# Editing a minibinder against a plant TIR domain

The target is a TIR domain-containing protein from Pentapetalae.

Target sequence: MASSSSTRIWNYDVFLSFRGKDTRKTFLSHLHNALITRGIVTFKDDQELHIGDSISDELRGAIQTSRFAIVVISKNYASSRWCLDELRLIMELRMKKEIKVVPIFYGVEPSDVRHQR

Starting minibinder: MSDEEKIKKFQEEFRKELDKYMKELDEKIKDVLVEAFEVLARELGVERAREIREKSVESIKEQIKER

Every structure and every effect on binding described here is a computational prediction, not a measurement.

## 1. S56Q

The predicted interaction with the target suffers in the S56Q variant. The edit puts a longer polar side chain in the binder's third helix. The model cannot place the binder reliably with either residue, so no contact explains the drop. The starting design remains the reference, the best design so far and the one the next edit is made on.

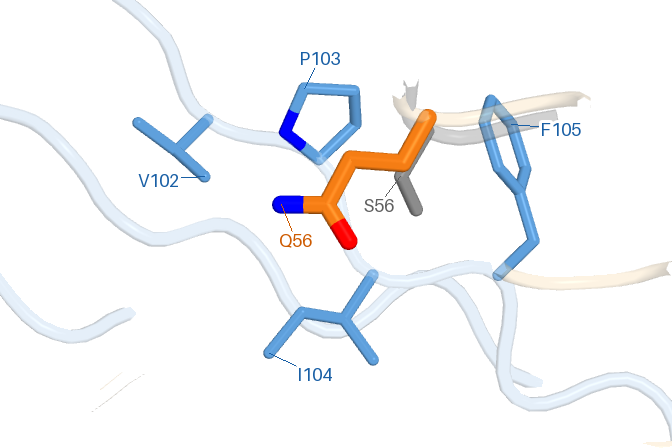
S56Q near target V102, P103, I104 and F105, with the old side chain in gray, the new one in orange and target residues in blue. Here and below, any dashes link polar atoms that lie close in one sampled model; the text follows the consensus of the predictions, so the two can differ.

## 2. R67Q

Taken alone, R67Q may well bind the target more tightly than the reference, according to the prediction. The binder had no dependable placement before, and now its C-terminal residue just grazes target K97. Replacing a positive arginine with neutral glutamine plausibly removes repulsion from that lysine. R67Q is carried forward.

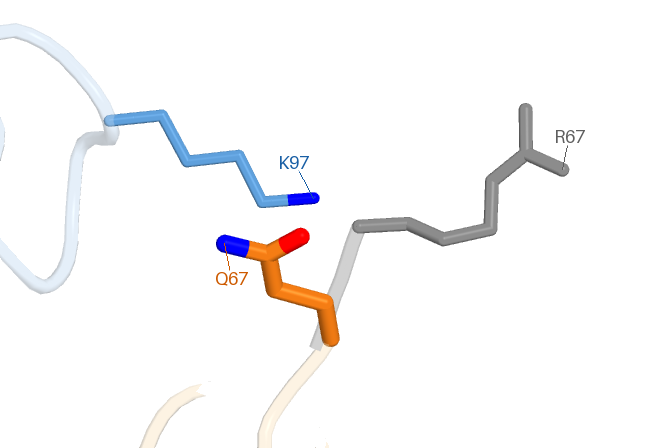
R67Q with target K97.

## 3. L25M

With L25M, computed binding goes up sharply. Position 25 lies in the loop before the binder's second helix, and both leucine and methionine rest against target F68. The new contacts are elsewhere: binder M22 meets target F68 and K100, and binder L33 meets target I70. Methionine is unbranched and flexible, which may let the surrounding residues settle onto this largely hydrophobic patch. L25M joins the reference.

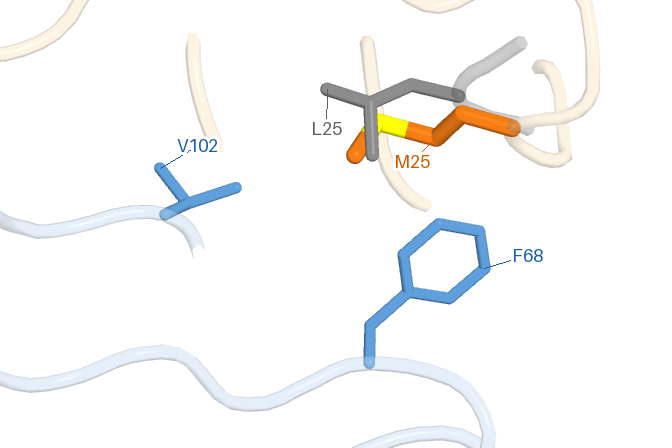
L25M with target F68 and V102.

## 4. E24R/A36G/E66M

E24R/A36G/E66M is predicted to yield a much looser binder, one the model can no longer position with confidence. In the reference, binder E24 brushes target F68 and K100, and A36 lightly touches target F27, H30 and L31. Binder E66 forms a salt bridge with target R94 and a backbone hydrogen bond to K97.

Each edit could do harm: arginine brings positive charge near a lysine, glycine tends to destabilize a helix, and methionine cannot form a salt bridge. Their effects cannot be separated, and all three are dropped.

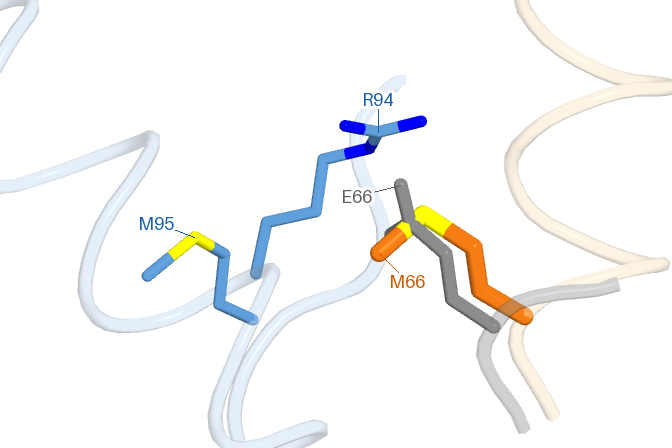
E66M with target R94 and M95.

## 5. R48K

It seems that R48K is favorable to modelled binding. In the binder's third helix, R48 hydrogen-bonds to the backbone of target V108 and lies against E109 in a salt bridge, whereas K48 makes no lasting contact. Elsewhere, binder I60 gains contact with target V102, and binder M22 leaves target F68.

Losing polar contacts does not explain an improvement, though releasing them might let the helix sit better on the target's strands. R48K is kept.

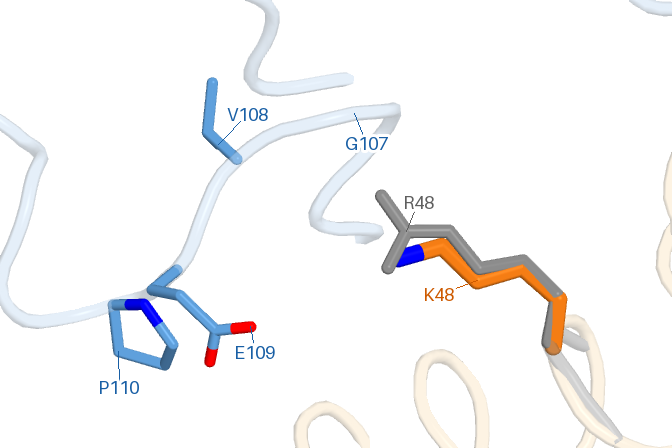
R48K with target G107, V108, E109 and P110.

## 6. L40M

The predicted grip of the L40M variant loosens greatly. Both side chains reach from the binder's second helix to target F27 and Y106. Binder A36 gains contact with target L31, while binder I60 loses target V102. Branched leucine may fit these aromatic rings better in this particular design, but the contacts hardly account for so large a fall. The reference keeps L40.

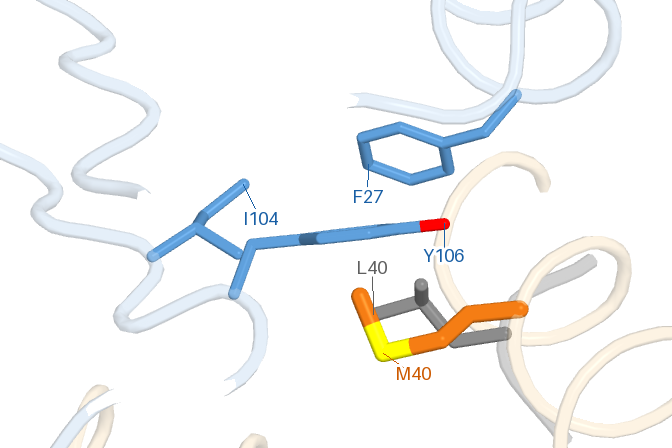
L40M with target F27, I104 and Y106.

## 7. A36S

The computed interaction is essentially unaffected by A36S. Alanine, in the binder's second helix, only skims target F27, H30 and L31, while serine sits more closely against F27 and L31. The site apparently tolerates a small polar residue, although a hydroxyl has little to offer these hydrophobic neighbours. The reference is unchanged.

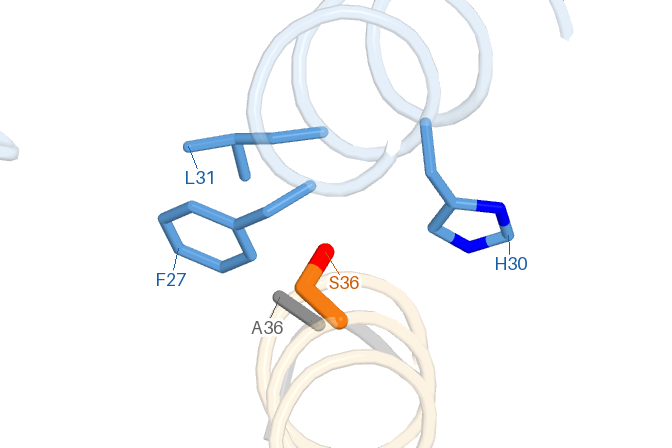
A36S with target F27, H30 and L31.

## 8. E24Q/E43R/Q67R

The prediction is that E24Q/E43R/Q67R may well bind far less tightly than the reference. No reliable arrangement of the complex survives. Beforehand, binder E24 lies at the edge of target F68 and K100, E43 grazes target R24, T26, F27 and Y106, and Q67 rests against target K97.

Every edit makes the binder more positive near a basic target residue, so repulsion is a reasonable inference. Q67R also undoes an earlier gain, but its share of this loss is unknown. None is kept.

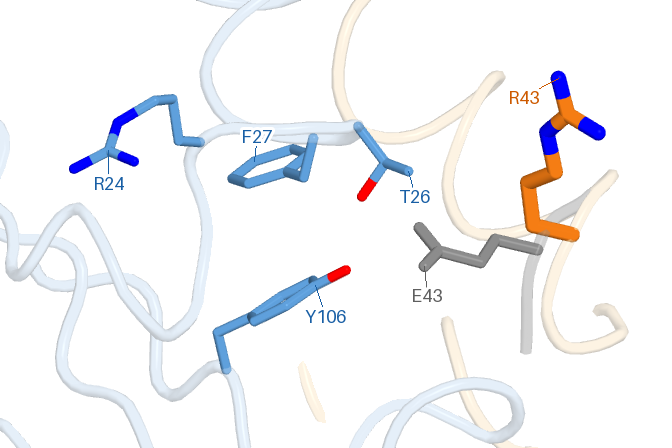
E43R with target R24, T26, F27 and Y106.

## 9. K28R

With K28R, predicted binding stays about where it was. Both residues, early in the binder's second helix, lie against target R38 and I40, and arginine adds hydrogen bonds to the backbone of R38 and G39. Binder D31 gains a salt bridge with target R38, and A36 meets target L31. Binder D26 moves away from the like-charged target D13, while E66 loses target M95.

Most of this looks helpful, yet additional contacts need not add up to a better design. The reference stands.

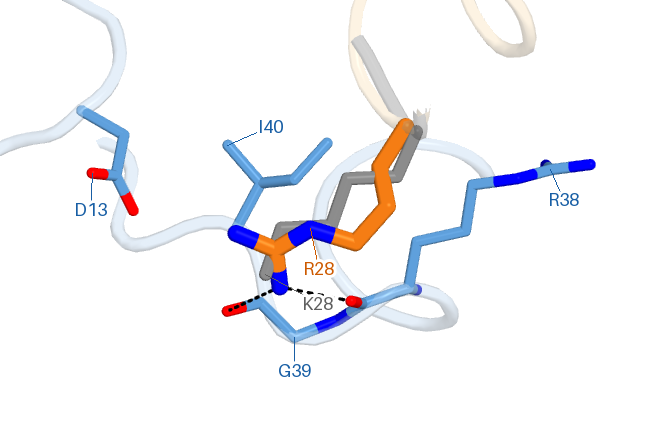
K28R with target D13, R38, G39 and I40.

## 10. K55I

K55I, applied to this binder, yields a far looser complex in the model. In the third helix, K55 lays its hydrocarbon stem against target F105 and P110 and forms a salt bridge with E109. Isoleucine keeps the nonpolar contacts but cannot pair with the glutamate.

Binder E62 gains a salt bridge with target R94, but binder M22, I29 and L33 lose target K100, V14 and I70, respectively. The lost charge or the bulkier branching may shift the whole binder. K55 stays.

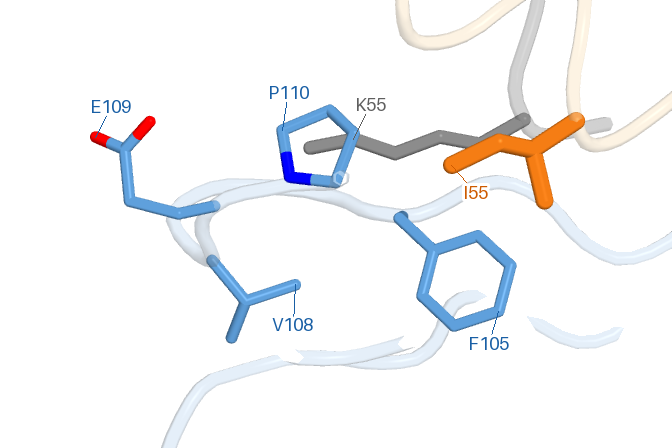
K55I with target F105, V108, E109 and P110.

## 11. Q63L

It seems that Q63L is strongly unfavorable to predicted binding. Q63, late in the binder's third helix, nestles against target R94 and V101 and hydrogen-bonds to the V101 backbone. With leucine, the binder's placement becomes uncertain. Leucine is similar in size but has no polar tip, which suggests that the hydrogen bond to this strand is an important anchor. The edit is discarded.

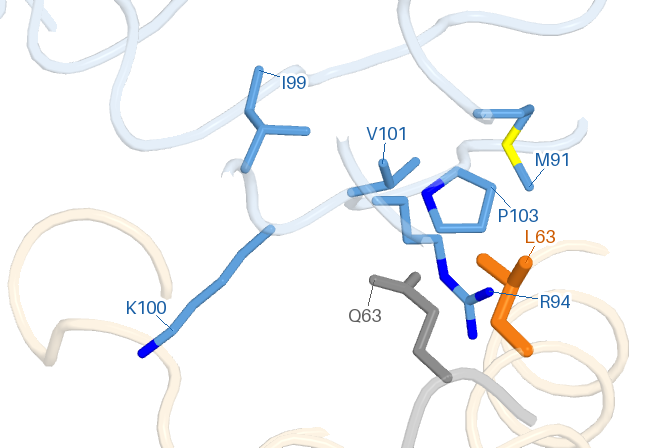
Q63L with target M91, R94, I99, K100, V101 and P103.

## 12. M25L

The modelled grip loosens markedly with M25L, which restores the original loop residue. Leucine still touches target F68, but binder L33 loses target I70 and binder I60 loses target V102. Binder E24 gains a salt bridge with target K100, A36 meets target L31, and D26 draws away from target D13, evidently without compensating.

The reversal agrees with variant 3: contact between binder L33 and target I70 arrives with methionine and departs with it. M25 is retained.

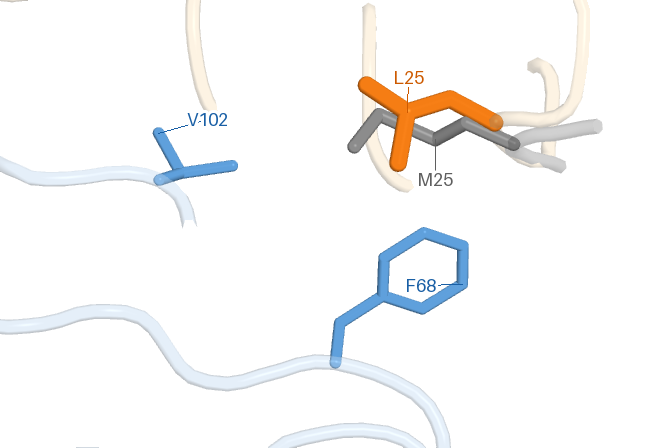
M25L with target F68 and V102.

## 13. Q11K/K28R/R53K

The predicted interaction benefits from Q11K/K28R/R53K. Positions 11 and 53, in the binder's first and third helices, make no persistent target contact before or after. Binder R28 keeps the lysine's contacts with target R38 and I40 and adds a hydrogen bond to the R38 backbone. Binder A36 gains target L31, and D26 is no longer close to target D13.

Much the same happened with K28R alone, which brought no gain, so these contacts do not explain the improvement. The other edits may act indirectly, or the combination may matter. All three enter the reference.

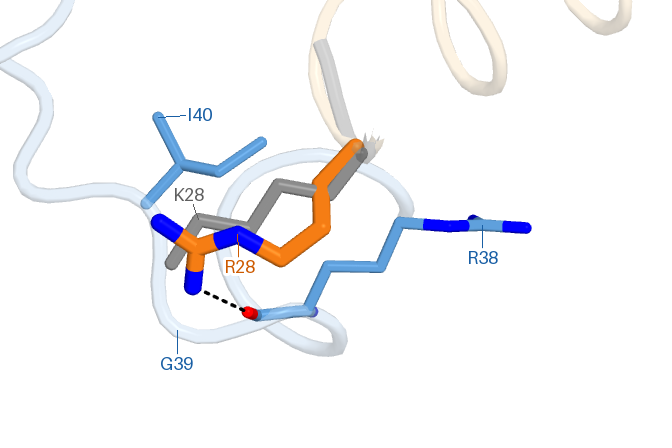
K28R with target R38, G39 and I40.

## 14. D26S

Taken alone, D26S may well bind much less tightly, as the model no longer settles on a position for the binder. D26 has no stable target contact, so the interface offers no direct explanation. It sits in the loop just before the second helix, where aspartate can cap a helix and may hold neighbouring M25 in place. Serine can also cap helices, so this reason is tentative. D26 remains.

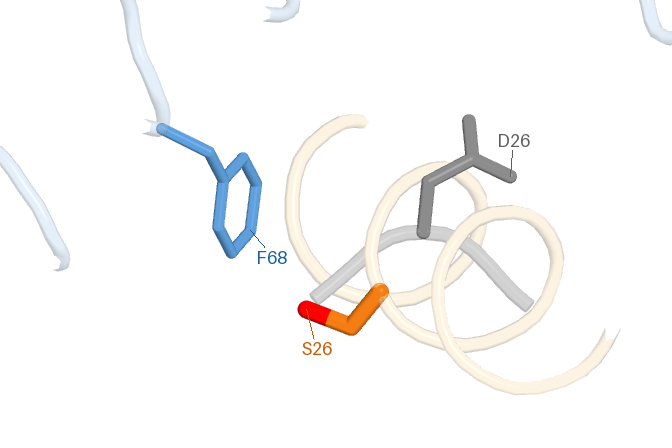
D26S with target F68.

## 15. E24L/A36W/S59I

With E24L/A36W/S59I, computed binding goes down steeply. Binder residue 24 still brushes target F68 but no longer K100. W36 extends alanine's contacts with target F27 and L31 to H30 and I104, and hydrogen-bonds to the F27 backbone. In the third helix, I59 adds target F105 to serine's contact with P103.

Binder E43 also gains target F27, and Q63 a hydrogen bond to target R94. However, binder L33 loses target I70, and Q67 loses both its side-chain contact and its backbone hydrogen bond with target K97. The larger residues may prop the surfaces apart, though no single edit can be blamed. The set is rejected.

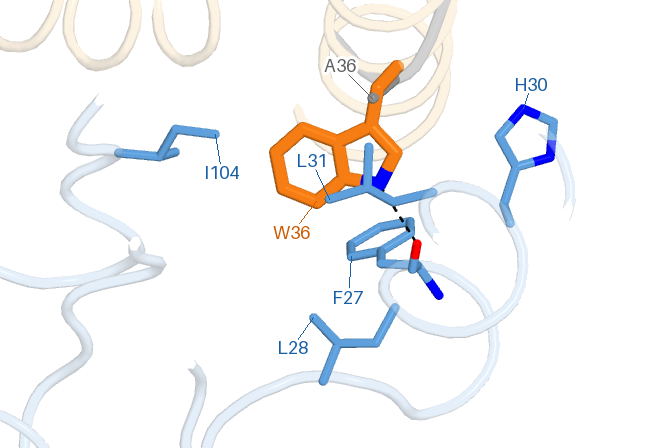
A36W with target F27, L28, H30, L31 and I104.

## 16. K23P/L40M/S56T

K23P/L40M/S56T is predicted to yield a binder roughly equivalent to the reference. Binder loop position 23 makes no regular target contact as either lysine or proline. M40 keeps target F27 but loses Y106, and T56 preserves serine's hydrogen bond to the backbone of target P103.

L40M was very costly in variant 6, so its effect apparently depends on context, whether the companion edits or the updated reference. These edits are not adopted.

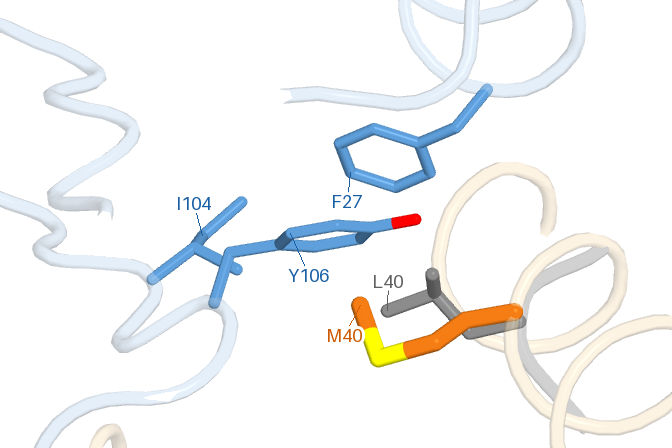
L40M with target F27, I104 and Y106.

## The resulting design

The best design overall is variant 13, carrying Q11K/L25M/K28R/R48K/R53K/R67Q. It is predicted to bind far better than the starting design, with a confidently modelled interface.

Final sequence: MSDEEKIKKFKEEFRKELDKYMKEMDERIKDVLVEAFEVLARELGVEKAREIKEKSVESIKEQIKEQ

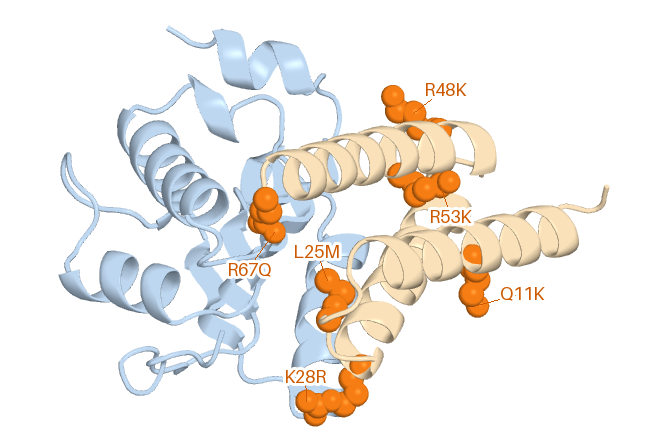
The whole final complex, with the target in pale blue, the binder in pale orange and side chains that differ from the start as orange spheres.

## What this target wants

The predictions favor a hydrophobic centre supplied by the binder's second helix and the loop before it. Methionine is preferred over leucine at binder position 25, against target F68. Binder I29, V32, L33 and F37, never edited here, cover a surface that includes target V14, L35, I70, V102 and I104. Beside target F27, small residues suit binder position 36, and leucine is the safer choice at 40.

Around that centre, the predictions favor polar side chains matched to the target. Binder E35, E43 and E66 pair with target R38, R24 and R94, respectively. Binder R28, S56 and Q63 hydrogen-bond to the target backbone at R38, P103 and V101, and a small hydroxyl residue appears to suit position 56. Neutral glutamine is preferred over arginine at binder position 67, beside target K97. Lysine is favored at binder positions 48 and 55, and aspartate at 26, although of these only K55 keeps a steady target contact, with F105.

The changes to avoid, on these predictions, are hydrophobic replacements for binder K55 or Q63, and probably added positive charge facing target R24, K97 or K100. Extra bulk at binder positions 36 and 59 and replacement of E24 are also suspect, though they were tested only in combinations.